# Substitutions in a minibinder against UPF0102 protein SAMN02910280_0765

The surface covered by the binder on its target, the bacterial UPF0102 protein SAMN02910280_0765, took in the end of a helix, the following loop, the start of a strand and the C-terminal tail. All structures and outcomes here were computed predictions, and none was measured in an experiment.

Target sequence: MTKTEIGKLGEESVCTYLTERGYNIVARNYRIKGGEIDIIAENGDYIAFVEVKSRKPDSMLSGFEAVNKRKRGLIIKTAADYCCKHPNMLQPRFDVAQVIISDSKVLSIDYITNAYDTTGYNFIF

Starting binder, 64 residues: MEIEKYEYEDLKVEKYGDSANVALKNGRILVFGIKAKETLLKNPEKYKKYLSEEDIEKVKKIFQ

Modelled complex:
Amino acid sequence: MTKTEIGKLGEESVCTYLTERGYNIVARNYRIKGGEIDIIAENGDYIAFVEVKSRKPDSMLSGFEAVNKRKRGLIIKTAADYCCKHPNMLQPRFDVAQVIISDSKVLSIDYITNAYDTTGYNFIF
Amino acid sequence: MEIEKYEYEDLKVEKYGDSANVALKNGRILVFGIKAKETLLKNPEKYKKYLSEEDIEKVKKIFQ
């Protein structure tokens, strides 16, 4: 599979994971100038801004890959744009999904709620 | 979407219907979706660490 096909499969698998758990997918690949969010999903209490990381299983001891500080800032800025243009009553949450993919199959999803917050950034929700 | 802009000496507000971004002089941005707007109206004390009492009243008036 190409990198693009792996990324698409990973993203689709996380959308299914979330809908099976009562989330509604309200946007995919939401973009502004300088920022992008892979999945935006909501349930009764939260609007989740989800970063999807698709990986092959051949990583040795590689564990969770954090979203770096710069990318967190871009995601937070993009989430602020979304919330202003799509008013809601929900608490913002910044999540990460790690997807392990082999031979066109999803082997696992490790979904981390509240993977980071807005501490140290210029946006206050 | 209709965007309304309000400029005060110490605040810049961009209003998007029922929501707004409030830019402070110190570079911080308060994001007012529906829940944050309700908090401002019901419990403005949360915002006294970011806004003067005068500025709180300015922002509340924009939503009323």

The starting binder could not be placed on the target with confidence. Each variant was made from the best design up to that point, called the working design. Residues belong to the binder unless marked as the target's.

Variant 1. With aspartate in place of Asn21 and serine in place of Lys35, the modelled variant was seemingly a weaker binder. The substitutions, in the third strand and first helix, made the binder more negative, but neither design had a reliable placement that could explain the result.

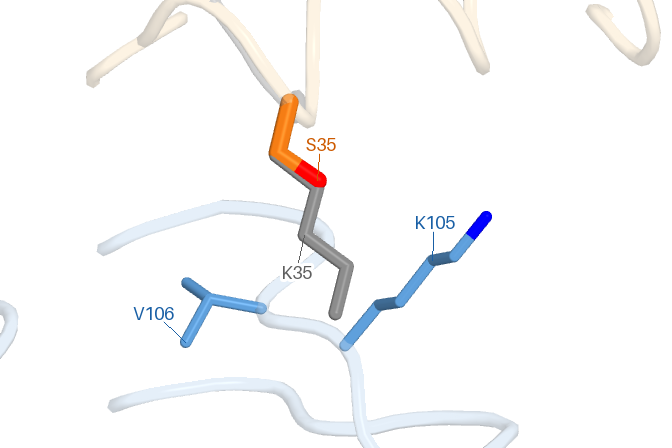
Serine (orange) in place of Lys35 (gray) near target Lys105 and Val106 (blue), with the old binder laid onto the new pose. Dashes in these pictures mark polar contacts in a single prediction; the discussion ignores those that don't recur across predictions.

Variant 2. Aspartate in place of Glu38 gave a predicted interface likely equal to that of the working design. This helix side chain became shorter and kept its charge. The placement stayed uncertain, and the starting sequence was retained.

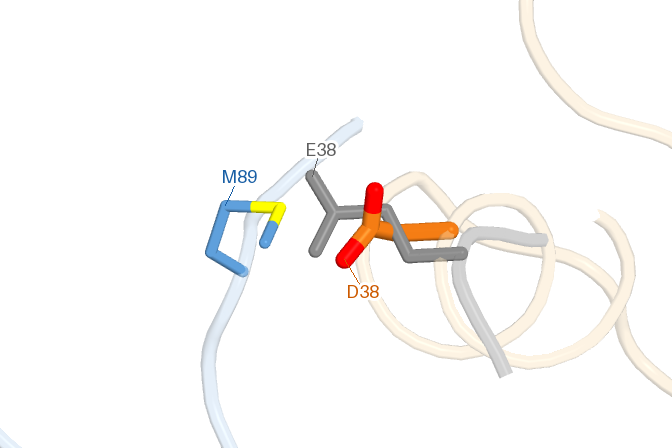
Aspartate in place of Glu38, with target Met89.

Variant 3. Leucine in place of Ile34 and phenylalanine in place of Leu40, both in the first helix, were predicted to enhance affinity greatly. The binder now had a defined placement, with Leu34 against target Pro87, Asn88 and Met89 and a backbone hydrogen bond to that asparagine. Leucine plausibly suited the nonpolar proline and methionine. Phe40 made no consistent contact but may have acted through the binder's fold, so neither substitution could take sole credit. Both were carried forward.

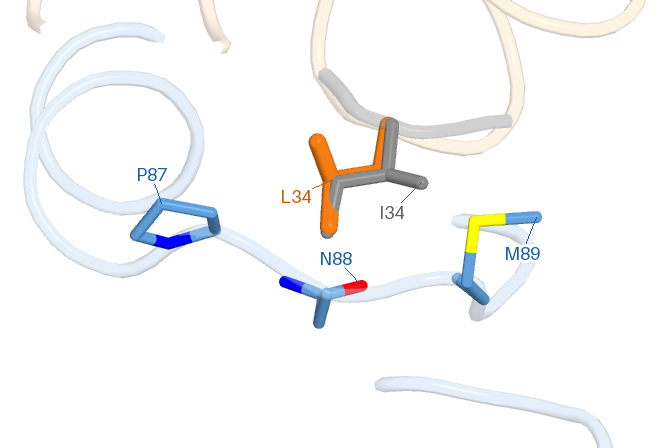
Leucine in place of Ile34, with target Pro87, Asn88 and Met89.

Variant 4. With isoleucine in place of Ser19 and lysine in place of Asn21, the modelled variant seemed a far weaker binder. Both original third-strand residues had touched target Cys84, and Ser19 had hydrogen-bonded to its backbone. The defined placement was lost, perhaps because the branched isoleucine crowded the end of the target helix.

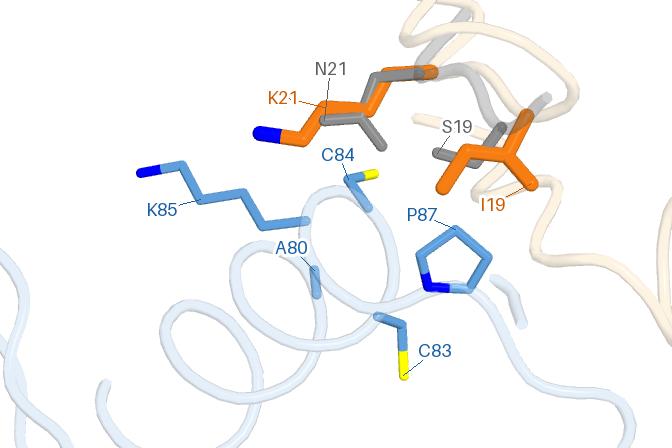
Isoleucine in place of Ser19 and lysine in place of Asn21, with target Ala80, Cys83, Cys84, Lys85 and Pro87.

Variant 5. Phenylalanine in place of Leu30 and valine in place of Leu34 gave a computed interface that was likely much worse. Residue 30, in the fourth strand, still met target Ile124, and Val34 kept leucine's partners in the target loop. Lys35 even gained a backbone hydrogen bond with target Asn88, so the contacts did not explain the decline.

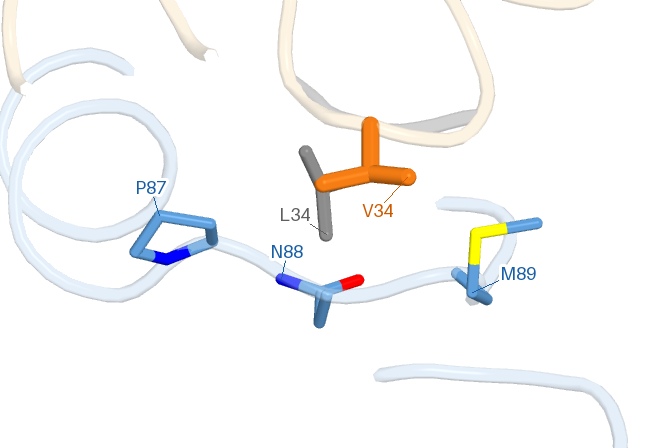
Valine in place of Leu34, with target Pro87, Asn88 and Met89.

Variant 6. Valine in place of Leu30 and phenylalanine in place of Lys35 were predicted to reduce affinity. Where lysine had met only target Met89, Phe35 also reached target Leu90 and Gln91 and made a backbone hydrogen bond with target Asn88. Val30 still touched target Ile124, but neighbouring Val31 lost its packing there. Looser contact with the tail may have outweighed the gains at the loop.

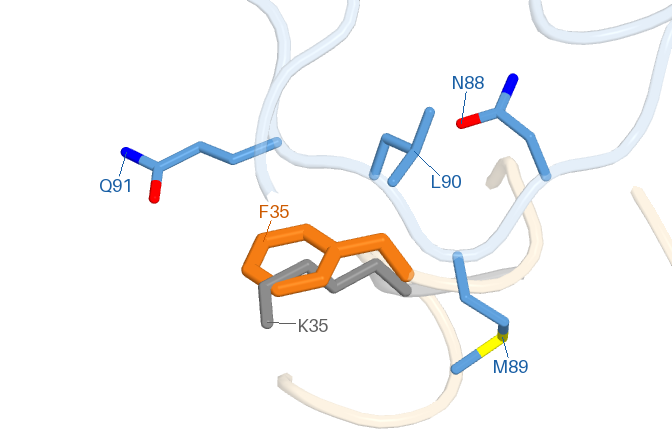
Phenylalanine in place of Lys35, with target Asn88, Met89, Leu90 and Gln91.

Variant 7. With serine in place of Gly27 and arginine in place of Ile29, modelled binding appeared far weaker. In the fourth strand, Gly27 had grazed target Asn122, while Ile29 had lain against target Phe123 and made backbone hydrogen bonds with target Asn122 and Ile124. No reliable placement remained. A charge beside the aromatic ring, or the loss of glycine's flexibility, could have upset this pairing.

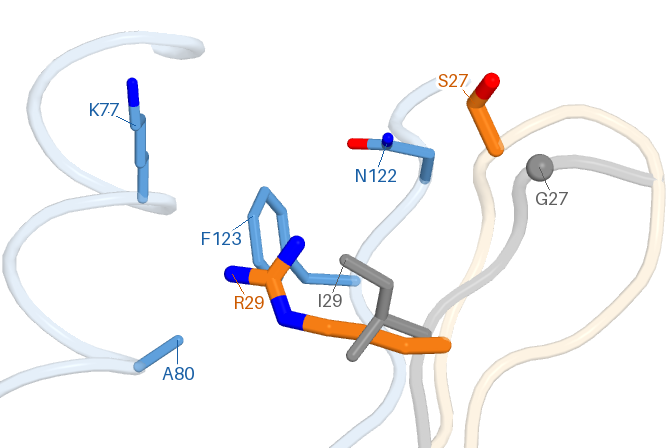
Arginine in place of Ile29 and serine in place of Gly27, laid onto the earlier pose, with target Lys77, Ala80, Asn122 and Phe123.

Variant 8. Tryptophan in place of Tyr16 and isoleucine in place of Tyr50 likely worsened the predicted interface. Trp16, in the second strand, kept contact with target Cys84 and Lys85 and added a hydrogen bond to the latter's backbone. Loop residue 50 still met target Ile124. Ser19 also gained contact with target Pro87, and Asn21 a hydrogen bond to target Ala80, which left the result unexplained.

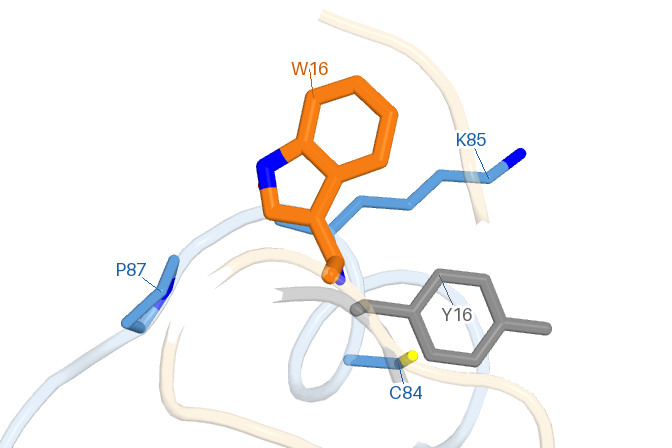
Tryptophan in place of Tyr16, with target Cys84, Lys85 and Pro87.

Variant 9. Isoleucine in place of Lys35 was expected to reduce affinity sharply. Lysine had rested against target Met89, whereas the variant could not be placed reliably. Isoleucine branches next to the backbone and may have fitted this helix position less easily than lysine's flexible chain. The lost charge could also have mattered.

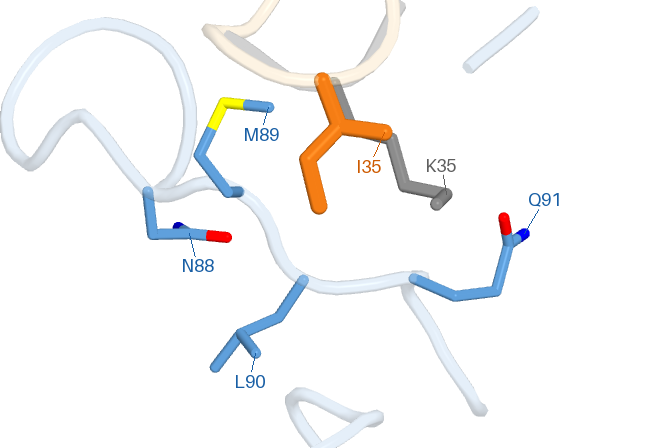
Isoleucine in place of Lys35, laid onto the earlier pose, with target Asn88, Met89, Leu90 and Gln91.

Variant 10. With threonine in place of Gly27 and histidine in place of Leu34, the modelled variant was seemingly a much weaker binder. The placement became uncertain, and with it the contacts Leu34 had made from target Pro87 to Met89. A polar ring may have suited that loop poorly, although threonine near target Asn122 could also have been responsible.

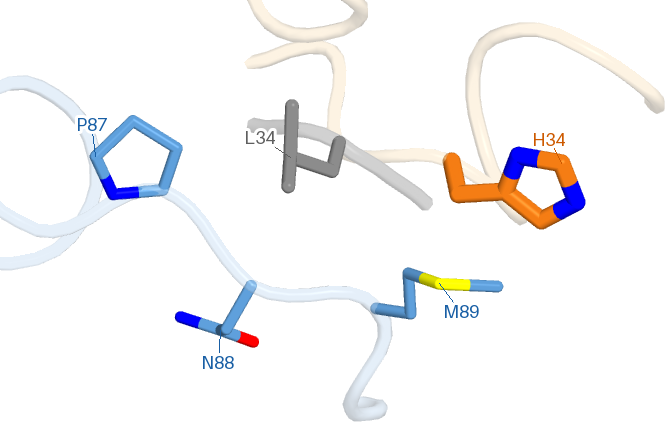
Histidine in place of Leu34, with target Pro87, Asn88 and Met89.

Variant 11. Valine in place of Ser19 and asparagine in place of Gly27 gave a computed interface likely far worse than the working design's. Val19 touched target Cys84 and Pro87 without serine's hydrogen bond, and Tyr16 lost contact with target Lys85. Asn27, like glycine, only brushed target Asn122. Added bulk at position 19 may have shifted the sheet, but its effect was not isolated.

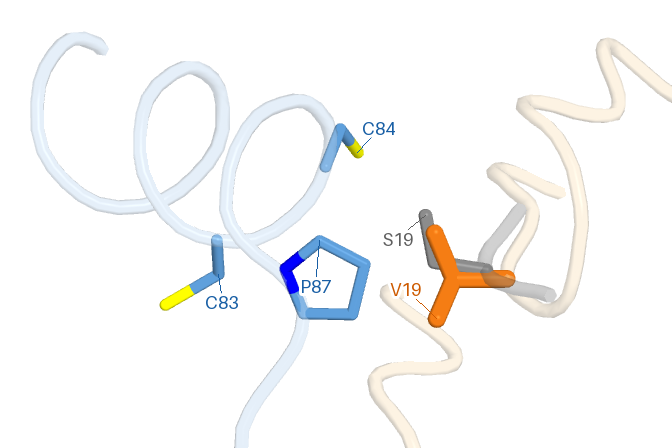
Valine in place of Ser19, with target Cys83, Cys84 and Pro87.

Variant 12. Phenylalanine in place of Ala20 and methionine in place of Val31 were predicted to lower affinity greatly. Ala20, in the third strand, had scarcely reached target Cys84. Val31, in the fourth, had nestled among target Ala80, Phe123, Ile124 and Phe125, with a backbone hydrogen bond to that isoleucine. The variant had no settled placement, suggesting too little room for one or both larger side chains.

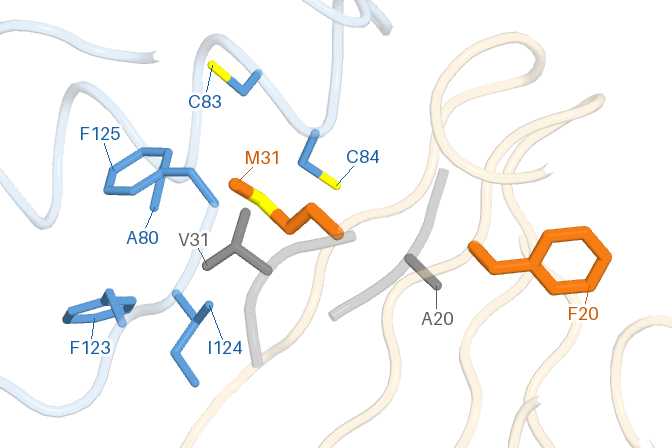
Methionine in place of Val31 and phenylalanine in place of Ala20, with target Ala80, Cys84, Phe123, Ile124 and Phe125.

Variant 13. With isoleucine in place of Lys35 and aspartate in place of Glu38, modelled binding seemed far weaker. Both original helix residues had touched target Met89, and the placement was again lost. Ile35 had done the same alone, so it was probably sufficient here.

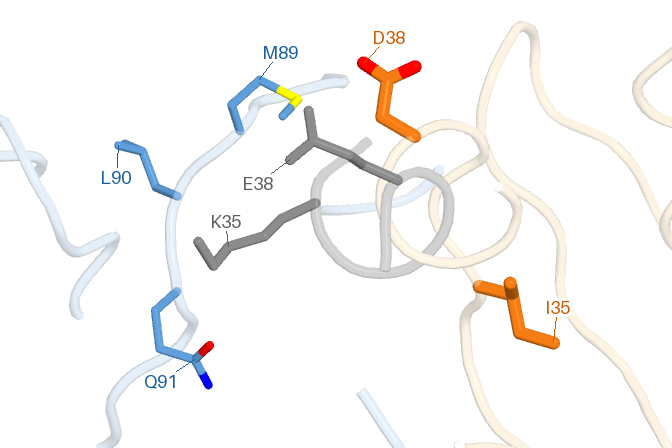
Isoleucine in place of Lys35 and aspartate in place of Glu38, laid onto the earlier pose, with target Met89, Leu90 and Gln91.

Variant 14. Glycine in place of Ser19 gave a predicted interface that was likely far better. Serine's hydrogen bond to target Cys84 disappeared, and glycine only skimmed target Cys84 and Pro87, while Lys35 gained a backbone hydrogen bond with target Asn88. Removing the side chain may have let the binder settle more comfortably against the loop. Gly19 joined the working design.

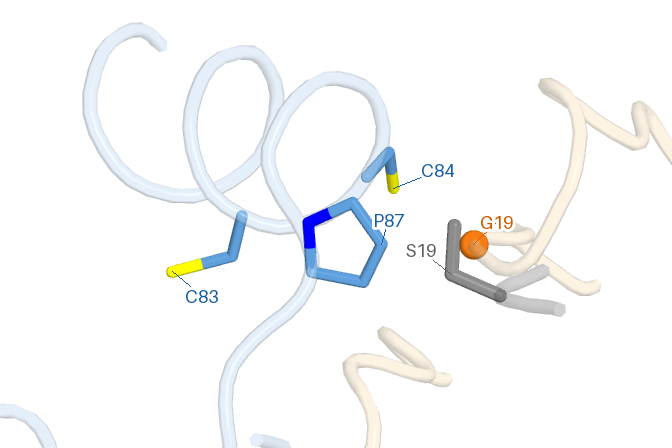
Glycine in place of Ser19, with target Cys83, Cys84 and Pro87.

Variant 15. Valine in place of Met1 and aspartate in place of Glu38 were predicted to reduce affinity. The N-terminal residue lost its contact with target Lys85, and Asp38 hardly reached target Met89, against which glutamate had packed. Both replacements were probably too short to maintain these contacts.

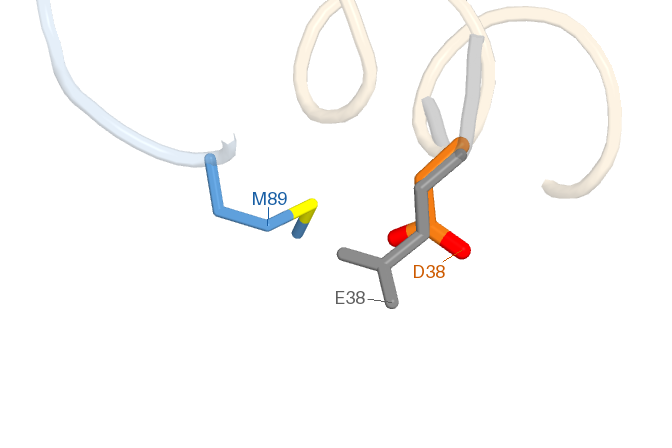
Aspartate in place of Glu38, with target Met89.

Variant 16. With tryptophan in place of both Ile29 and Val31, the modelled variant was seemingly a far weaker binder. These residues had supplied the backbone pairing and much of the nonpolar contact with the target's tail. No dependable placement survived, probably because the large rings could not fit while the backbones stayed close enough to pair.

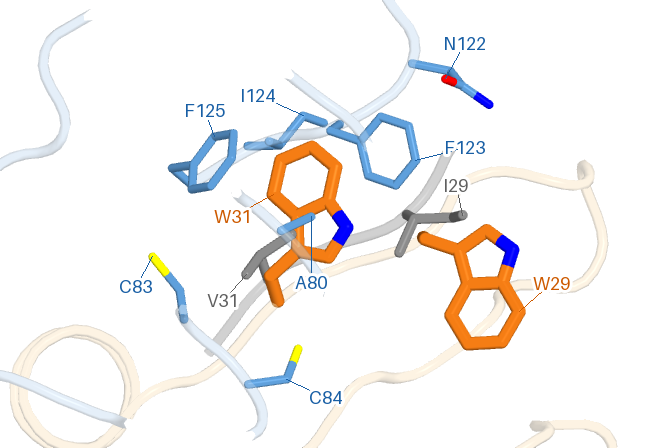
Tryptophan in place of Ile29 and Val31, laid onto the earlier pose, with target Ala80, Cys83, Cys84 and Asn122 to Phe125.

Variant 17. Lysine in place of Asn21 and leucine in place of Arg28 likely improved the computed interface. Lys21 kept the contact with target Cys84, while fourth-strand residue 28 switched from target Ile124 to Asn122. Val31 stopped touching target Phe123, and Glu38 left target Met89, so the contacts offered no clear explanation. Both substitutions were carried forward, with their shares unresolved. The tolerance of Lys21 here pointed to Ile19 as the likelier problem in variant 4.

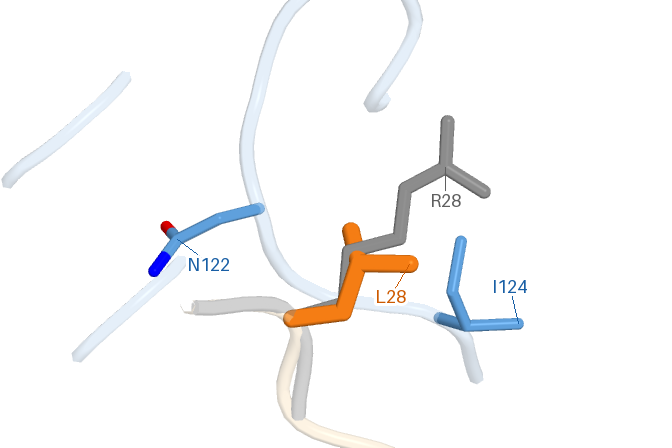
Leucine in place of Arg28, with target Asn122 and Ile124.

Variant 18. Tyrosine in place of Gly33 and alanine in place of Tyr50, both in loops, were expected to reduce affinity. Glycine had lightly touched target Cys83, Pro87 and Asn88, whereas Tyr33 lay against target Cys83, Pro92 and Phe125, and Asp18 gained contact with target Pro87. Ala50, however, kept little of tyrosine's contact with target Ile124. That loss, or strain from replacing glycine, may have outweighed the new packing.

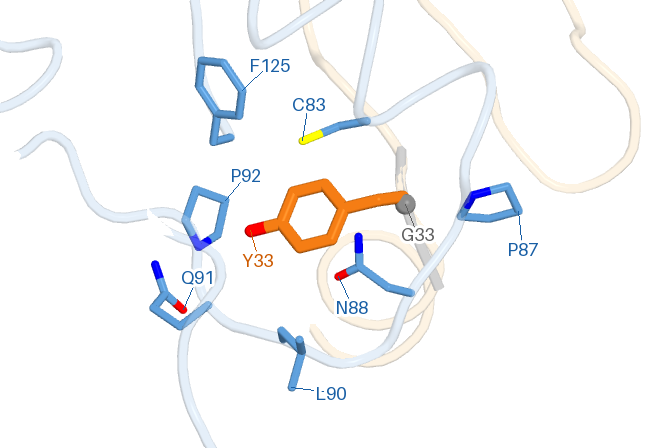
Tyrosine in place of Gly33, with target Cys83, Pro87, Asn88, Pro92 and Phe125.

Variant 19. With proline in place of Leu28, modelled binding appeared weaker. Proline kept the contact with target Asn122 and added one with target Ile124. Its ring restricts the backbone and removes an amide hydrogen, however, which may have strained the strand beside the hydrogen bonds of Ile29.

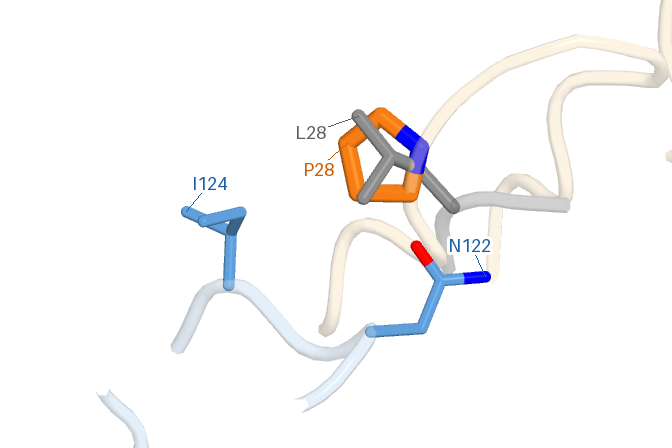
Proline in place of Leu28, with target Asn122 and Ile124.

The best design overall was variant 17, carrying Gly19, Lys21, Leu28, Leu34 and Phe40. Its interface was confidently modelled, and it was predicted to bind far better than the starting design.

Final sequence: MEIEKYEYEDLKVEKYGDGAKVALKNGLILVFGLKAKETFLKNPEKYKKYLSEEDIEKVKKIFQ

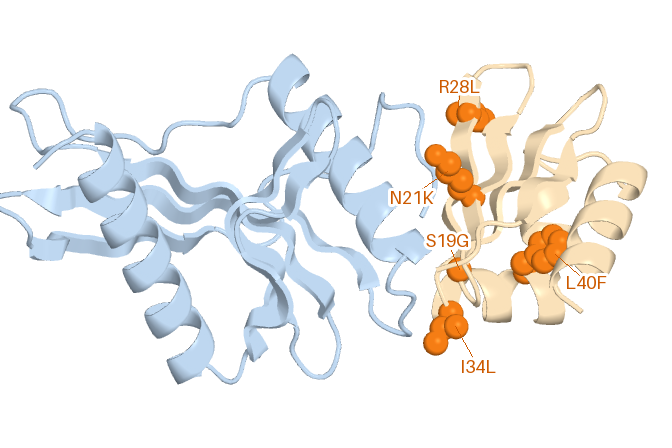
The whole final complex, with the target pale blue, the binder pale orange and the side chains that differ from the start as orange spheres.

Against this target, the predictions favoured a binder strand paired with the C-terminal tail. Gly27, Ile29 and Val31 supplied hydrogen bonds to target Asn122 or Ile124, aliphatic side chains at positions 28 to 31 supplied packing, and Tyr50 also covered target Ile124. At the target loop from Pro87 to Met89, they favoured leucine at 34 and flexible lysine at 35, both bonded through the backbone to target Asn88. At the end of the target helix, they favoured glycine at 19, with the long or aromatic side chains of Met1, Tyr16 and Lys21 reaching target Cys84 or Lys85.

The clearest things to avoid were isoleucine at 35 and proline at 28, each tested alone. Paired substitutions also argued, less directly, against branched side chains at 19, bulk or charge at 29, larger residues at 31, and replacing Gly27, Leu30, Leu34 or Tyr50. Extra contacts did not by themselves improve predicted binding.